# A minibinder against a DUF4248 domain-containing protein

The binder covers a mostly helical surface of a DUF4248 domain-containing protein from Bacteroidota. Arginine and lysine side chains line one side of this surface, next to a hydrophobic patch with a glutamate at its rim.

Target sequence: MQQTIPNRIVIYAKDIMNITGRKERAARKLLARIKKKYKKRKGSFITIKEFCEFTEISEDLVNSFLI

Starting binder sequence: MRRVLRRAQRLRRRVTRFYDGLLDIIGGDGSASPAVERRAIRRSRRFMREVAGDVRELRRLVRREPNPSRALIETYLRIVIIMRILRVLDDANQ

The binder's first helix follows the basic side, while its third lies across the hydrophobic patch. All structures and binding effects here are computed, and none has been tested by experiment. Each variant is built on the reference, the best design up to that point, and its mutations carry forward only if it becomes the new reference.

## The edges of the interface

The first variant combines E to Q at position 37 with V to N at position 88. Binder E37, in helix 2, forms a salt bridge with target R33, and V88, in helix 3, rests against target F54, T55 and E56. Predicted binding is greatly reduced. No reliable bound arrangement emerges, so the lost charge and the polar amide beside a hydrophobic patch are only possible causes.

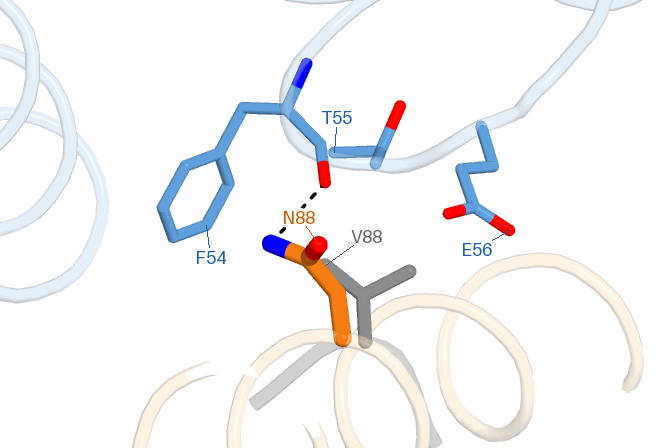
V to N at position 88 beside target F54, T55 and E56, with the old side chain gray, the new one orange and target residues blue. Dashes in these pictures mark polar contacts in a single prediction; the discussion ignores those that don't recur across predictions.

Next come R to Y at position 12, in helix 1, and D to R at position 91, in helix 3. Neither original residue touches the target consistently. Predicted binding is improved, and this becomes the reference. Binder Y12 hydrogen-bonds to the backbone of target T20 and G21, while R91 pairs with target E56. Either new anchor could account for the gain.

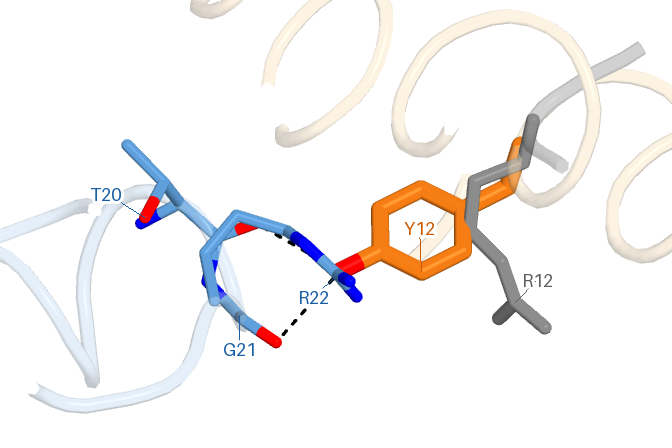
R to Y at position 12, with target T20, G21 and R22.

## The basic side and the hydrophobic patch

Binder D24 in helix 1 forms a salt bridge with target R25, and L77 in helix 3 lies against target L61 and F65. With D to E at position 24 and L to Y at position 77, predicted binding is essentially unchanged, so the reference stays. Both replacements keep their partners, which may explain the tie, although E24 also reaches target K29.

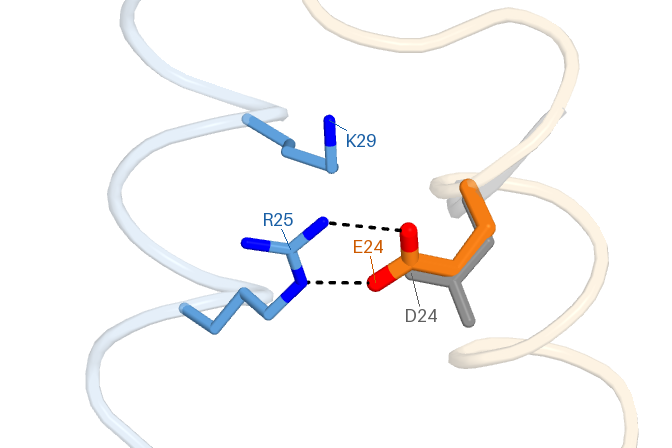
D to E at position 24, with target R25 and K29.

Another variant pairs G to D at position 28 with I to L at position 82. The loop glycine shares a backbone hydrogen bond with target K29, and the helix 3 isoleucine touches target T20. Again, predicted binding is about the same. D28 leans on target A32 instead, and L82 meets target T20 and R22, perhaps an even trade.

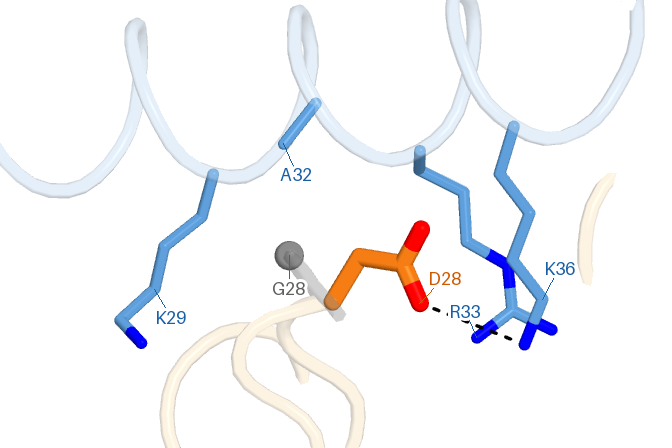
G to D at position 28, with target K29, A32, R33 and K36.

In helix 3, R to L at position 78 accompanies L to F at position 89. R78 hydrogen-bonds to the backbone of target N18 and lies along T20, G21 and F65, while L89 touches target F54. Predicted binding falls sharply. L78 retains only target T20 and F65, F89 adds target L30, and binder I82 loses target T20. Leucine cannot supply arginine's hydrogen bond, a plausible cause, though the bulkier F89 may contribute.

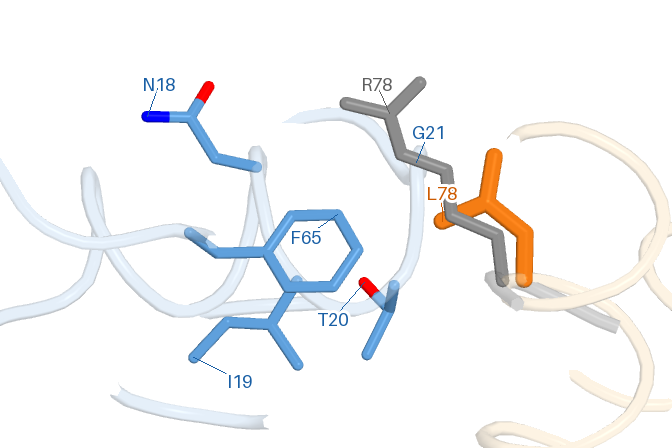
R to L at position 78, with target N18, I19, T20, G21 and F65.

V to A at position 88 trims the side chain that meets target F54, T55 and E56. This improves predicted binding and gives a new reference. A88 touches only F54, but binder R91 now lies against target E56 and hydrogen-bonds to the F54 backbone, and binder A92 also reaches F54. Despite a few contacts lost elsewhere, the smaller residue seems to let the helix end settle closer.

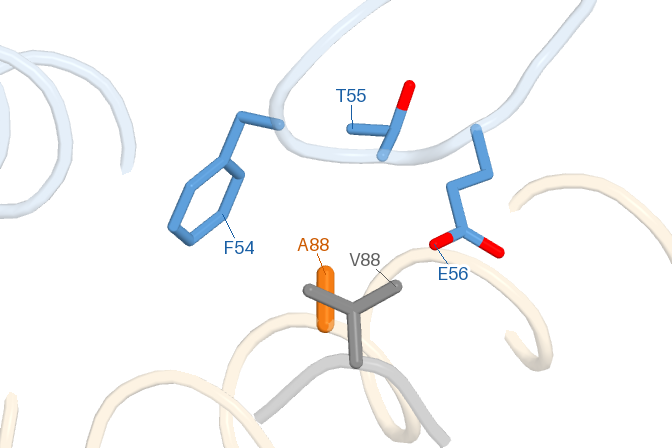
V to A at position 88, with target F54, T55 and E56.

L to F at position 77 and I to T at position 82 alter the leucine on target L61 and F65 and the isoleucine on target T20. Predicted binding is reduced. F77 keeps both partners, whereas T82 only grazes T20. Poorer packing at position 82 is a reasonable inference, but the two effects are not separated.

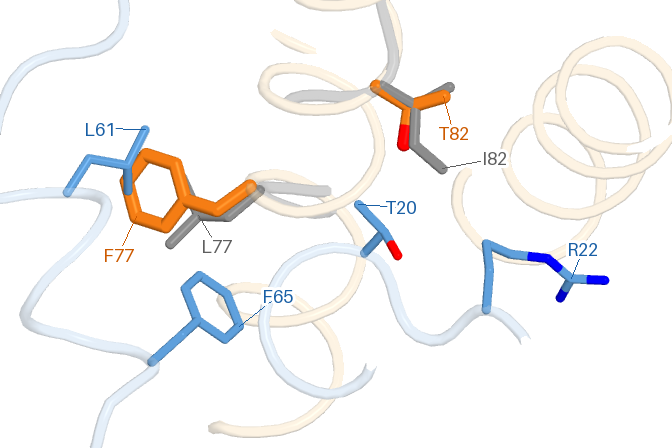
L to F at position 77 and I to T at position 82, with target T20, R22, L61 and F65.

## The loop around target R22

Binder T16, in helix 1, sits against target R22. After T to A at position 16, predicted binding is improved, and the alanine joins the reference. A16 still touches R22, which gains a hydrogen bond from binder Y12. Alanine favors helices and may also leave the arginine more room.

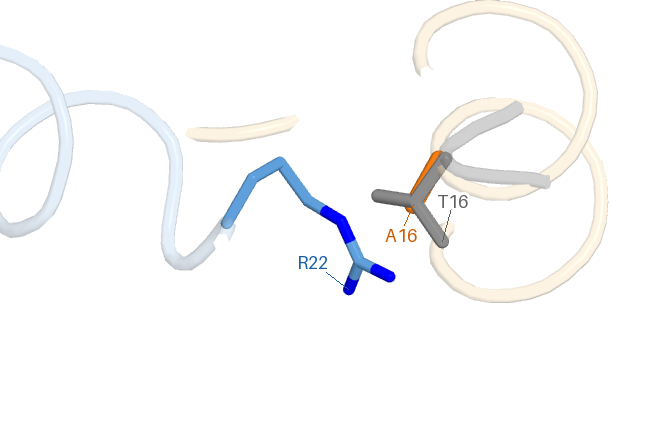
T to A at position 16, with target R22.

A to D at position 16 puts a negative charge at that same contact with target R22. Predicted binding is strongly reduced. The aspartate forms a salt bridge with target K23 instead, binder Y12 and Y19 lose R22, and Y12 loses its bond to target G21. The new charge pair apparently comes at the cost of the surrounding fit.

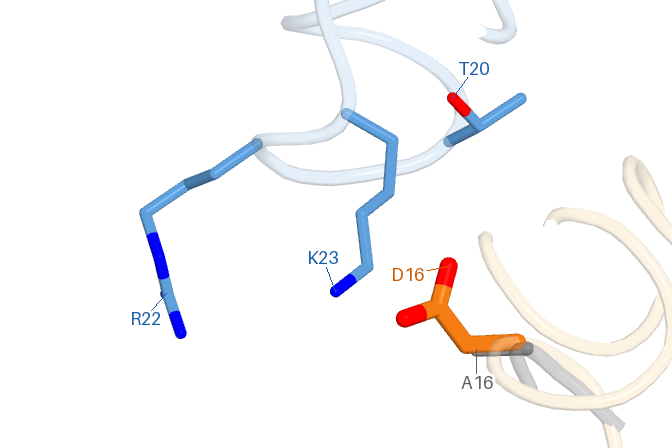
A to D at position 16, with target T20, R22 and K23.

## The center of the interface

Binder I81, in helix 3, nestles among target I19, I57, L61 and F65. Mutating I to W at position 81 greatly reduces predicted binding. The tryptophan reaches target F51 and V62 but gives up L61, and binder L77, R78 and A92 each lose an interaction. The large ring probably pushes the helix out of position.

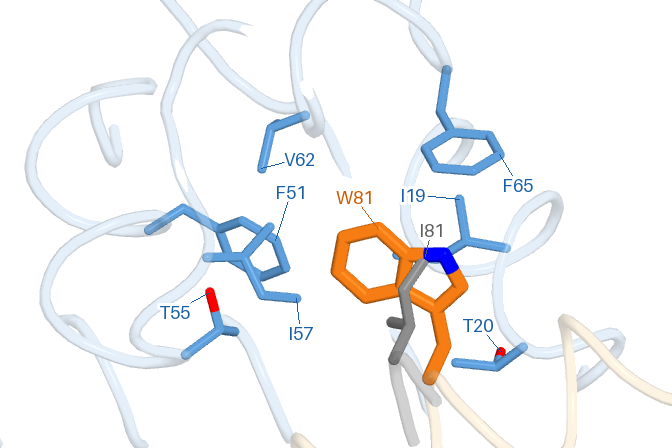
I to W at position 81, with target I19, F51, I57, V62, F65 and their neighbors.

L to Q at position 23 comes with R to A at position 84. L23, in helix 1, contacts target A26, K29 and L30; R84, in helix 3, touches target I57 and hydrogen-bonds to the E56 backbone. Here predicted binding is reduced. Q23 holds only K29, adding a backbone hydrogen bond, and A84 keeps only I57. Lost hydrophobic packing at position 23, the shorter side chain at 84, or both may be responsible.

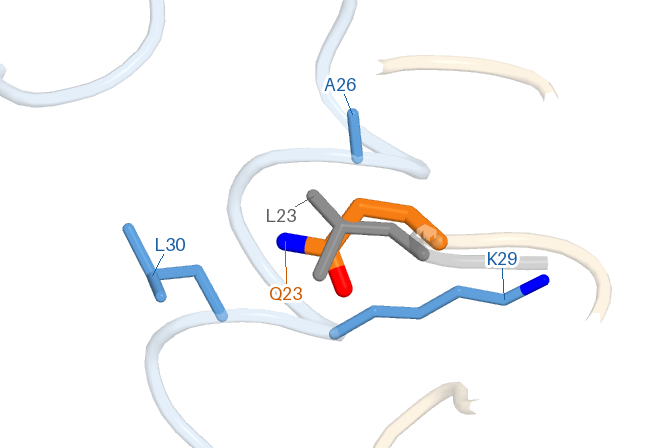
L to Q at position 23, with target A26, K29 and L30.

## The binder's loop and the surface near target F65

Two tryptophans enter through G to W at position 28 and E to W at position 74. G28 has its backbone bond to target K29, and E74, in helix 3, merely brushes target F65. The pair reduces predicted binding. W28 rests on K29 without that bond, and W74 covers target S64 and F65. Added packing does not explain the decline, which may reflect strain from the bulky rings.

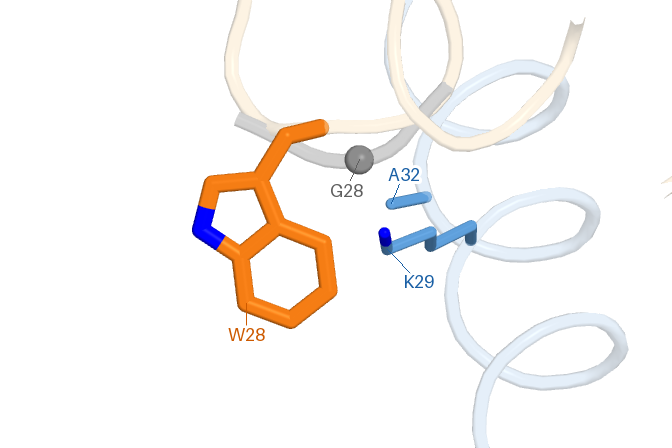
G to W at position 28, with target K29 and A32.

Q to L at position 9 changes a helix 1 residue with no lasting target contact, alongside L to K at position 77, over target L61 and F65. Predicted binding is about unchanged. L9 stays unengaged, while K77 keeps both partners and hydrogen-bonds to target S64. Lysine's hydrocarbon stem can apparently stand in for leucine.

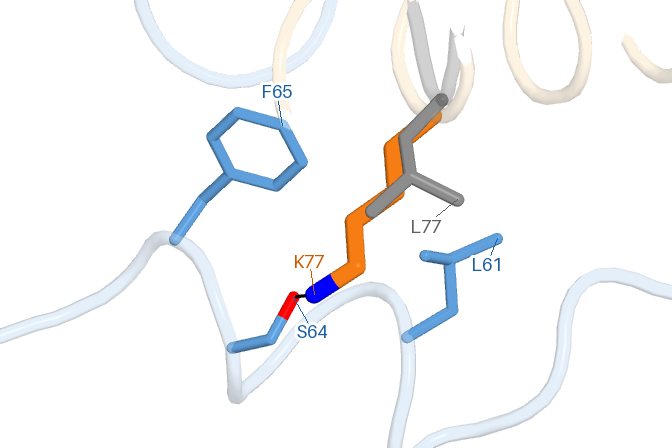
L to K at position 77, with target L61, S64 and F65.

S to G at position 31 affects a loop residue that has no stable partner on the target. Predicted binding holds level, probably because glycine has none either.

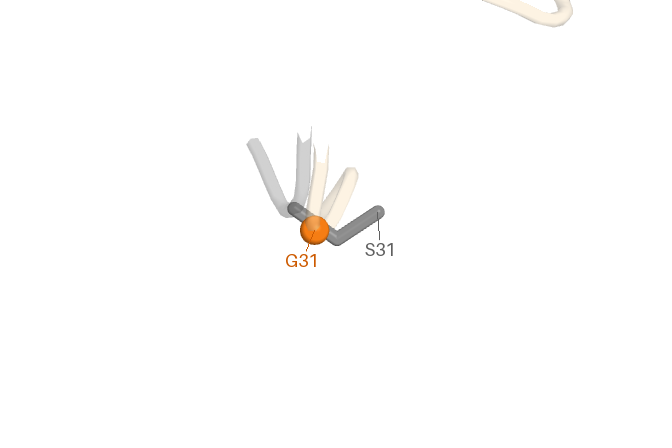
S to G at position 31, with no target residue near enough to show.

## Helix 3 and the rim at target E56

R to I at position 84 is combined with R to N at position 91. R84 contacts target I57 and the E56 backbone, and R91 engages the charge of target E56 and the F54 backbone. A large reduction in predicted binding follows. I84 keeps only I57, and N91 makes no consistent contact. Losing both polar attachments to this rim is the likely reason.

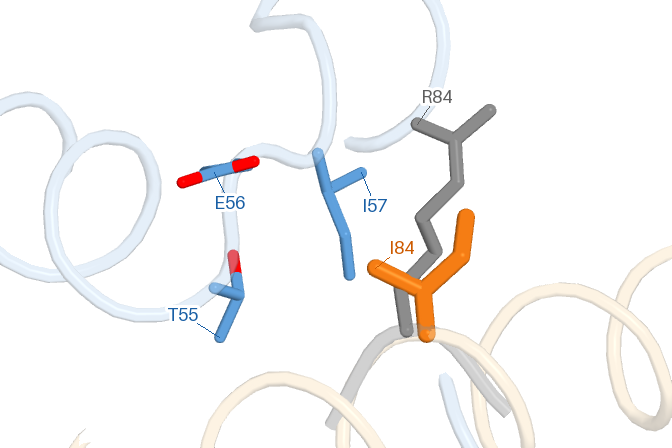
R to I at position 84, with target T55, E56 and I57.

E to T at position 74 and R to K at position 84 replace the glutamate skimming target F65 and the arginine on target E56 and I57. Predicted binding is improved, making this the reference. T74 still hardly reaches F65, K84 keeps I57 without the backbone bond, and binder E37 regains a salt bridge to target R33 that had lapsed. The local contacts do not explain the gain, but they suggest that R84's hydrogen bond is dispensable.

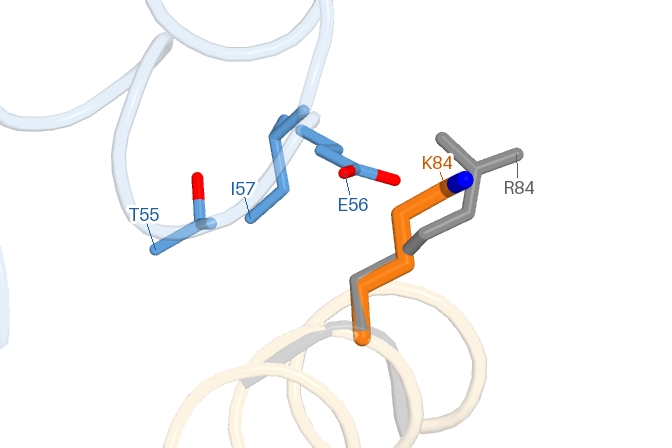
R to K at position 84, with target T55, E56 and I57.

I to K at position 82 and R to E at position 91 change the residue on target T20 and the one on target F54 and E56. Predicted binding is severely reduced. K82 touches target T20 and R22 and bonds to the T20 backbone, while E91 brings a negative charge close to E56. Repulsion in place of a salt bridge is the likeliest cause, although K82 may share responsibility.

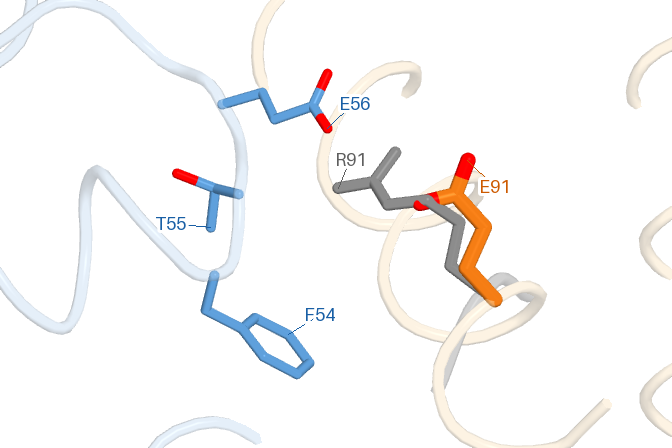
R to E at position 91, with target F54, T55 and E56.

## The whole interface

The best design carries Y12, A16, T74, K84, A88 and R91, and its predicted binding is greatly improved over the start.

Final binder sequence: MRRVLRRAQRLYRRVARFYDGLLDIIGGDGSASPAVERRAIRRSRRFMREVAGDVRELRRLVRREPNPSRALITTYLRIVIIMKILRALDRANQ

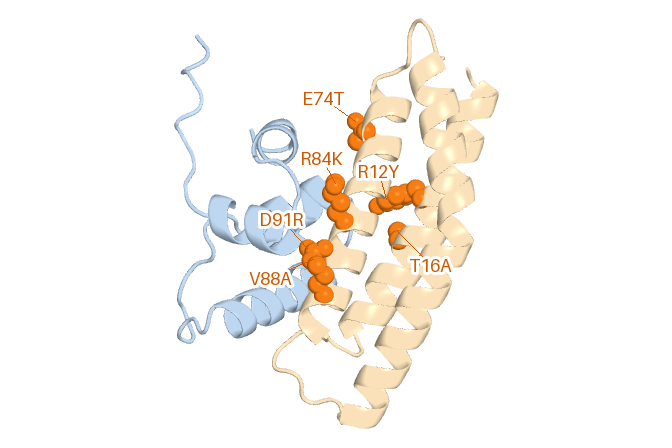
The final complex, with the target pale blue, the binder pale orange and side chains that differ from the start as orange spheres.

The predictions favor a hydrophobic center of moderately sized side chains: binder I81 among target I19, I57, L61 and F65, binder L23 and I85 on target L30, and binder L89 on target F54. Alanine is the preferred residue of those tried at positions 16 and 88, apparently because it lets neighbors engage.

Around this center, the favored design places Y12 and R78 where they can hydrogen-bond to target backbone, R91 opposite target E56, and acidic D20, D24 and E37 opposite target R22, R25 and R33. Binder positions 9, 31 and 77 appear tolerant, although much of the evidence comes from paired mutations. The predictions argue against tryptophan at 81 and aspartate at 16 and, less directly, against polar residues at 23 or 88 and against giving up the arginine at 78 or 91.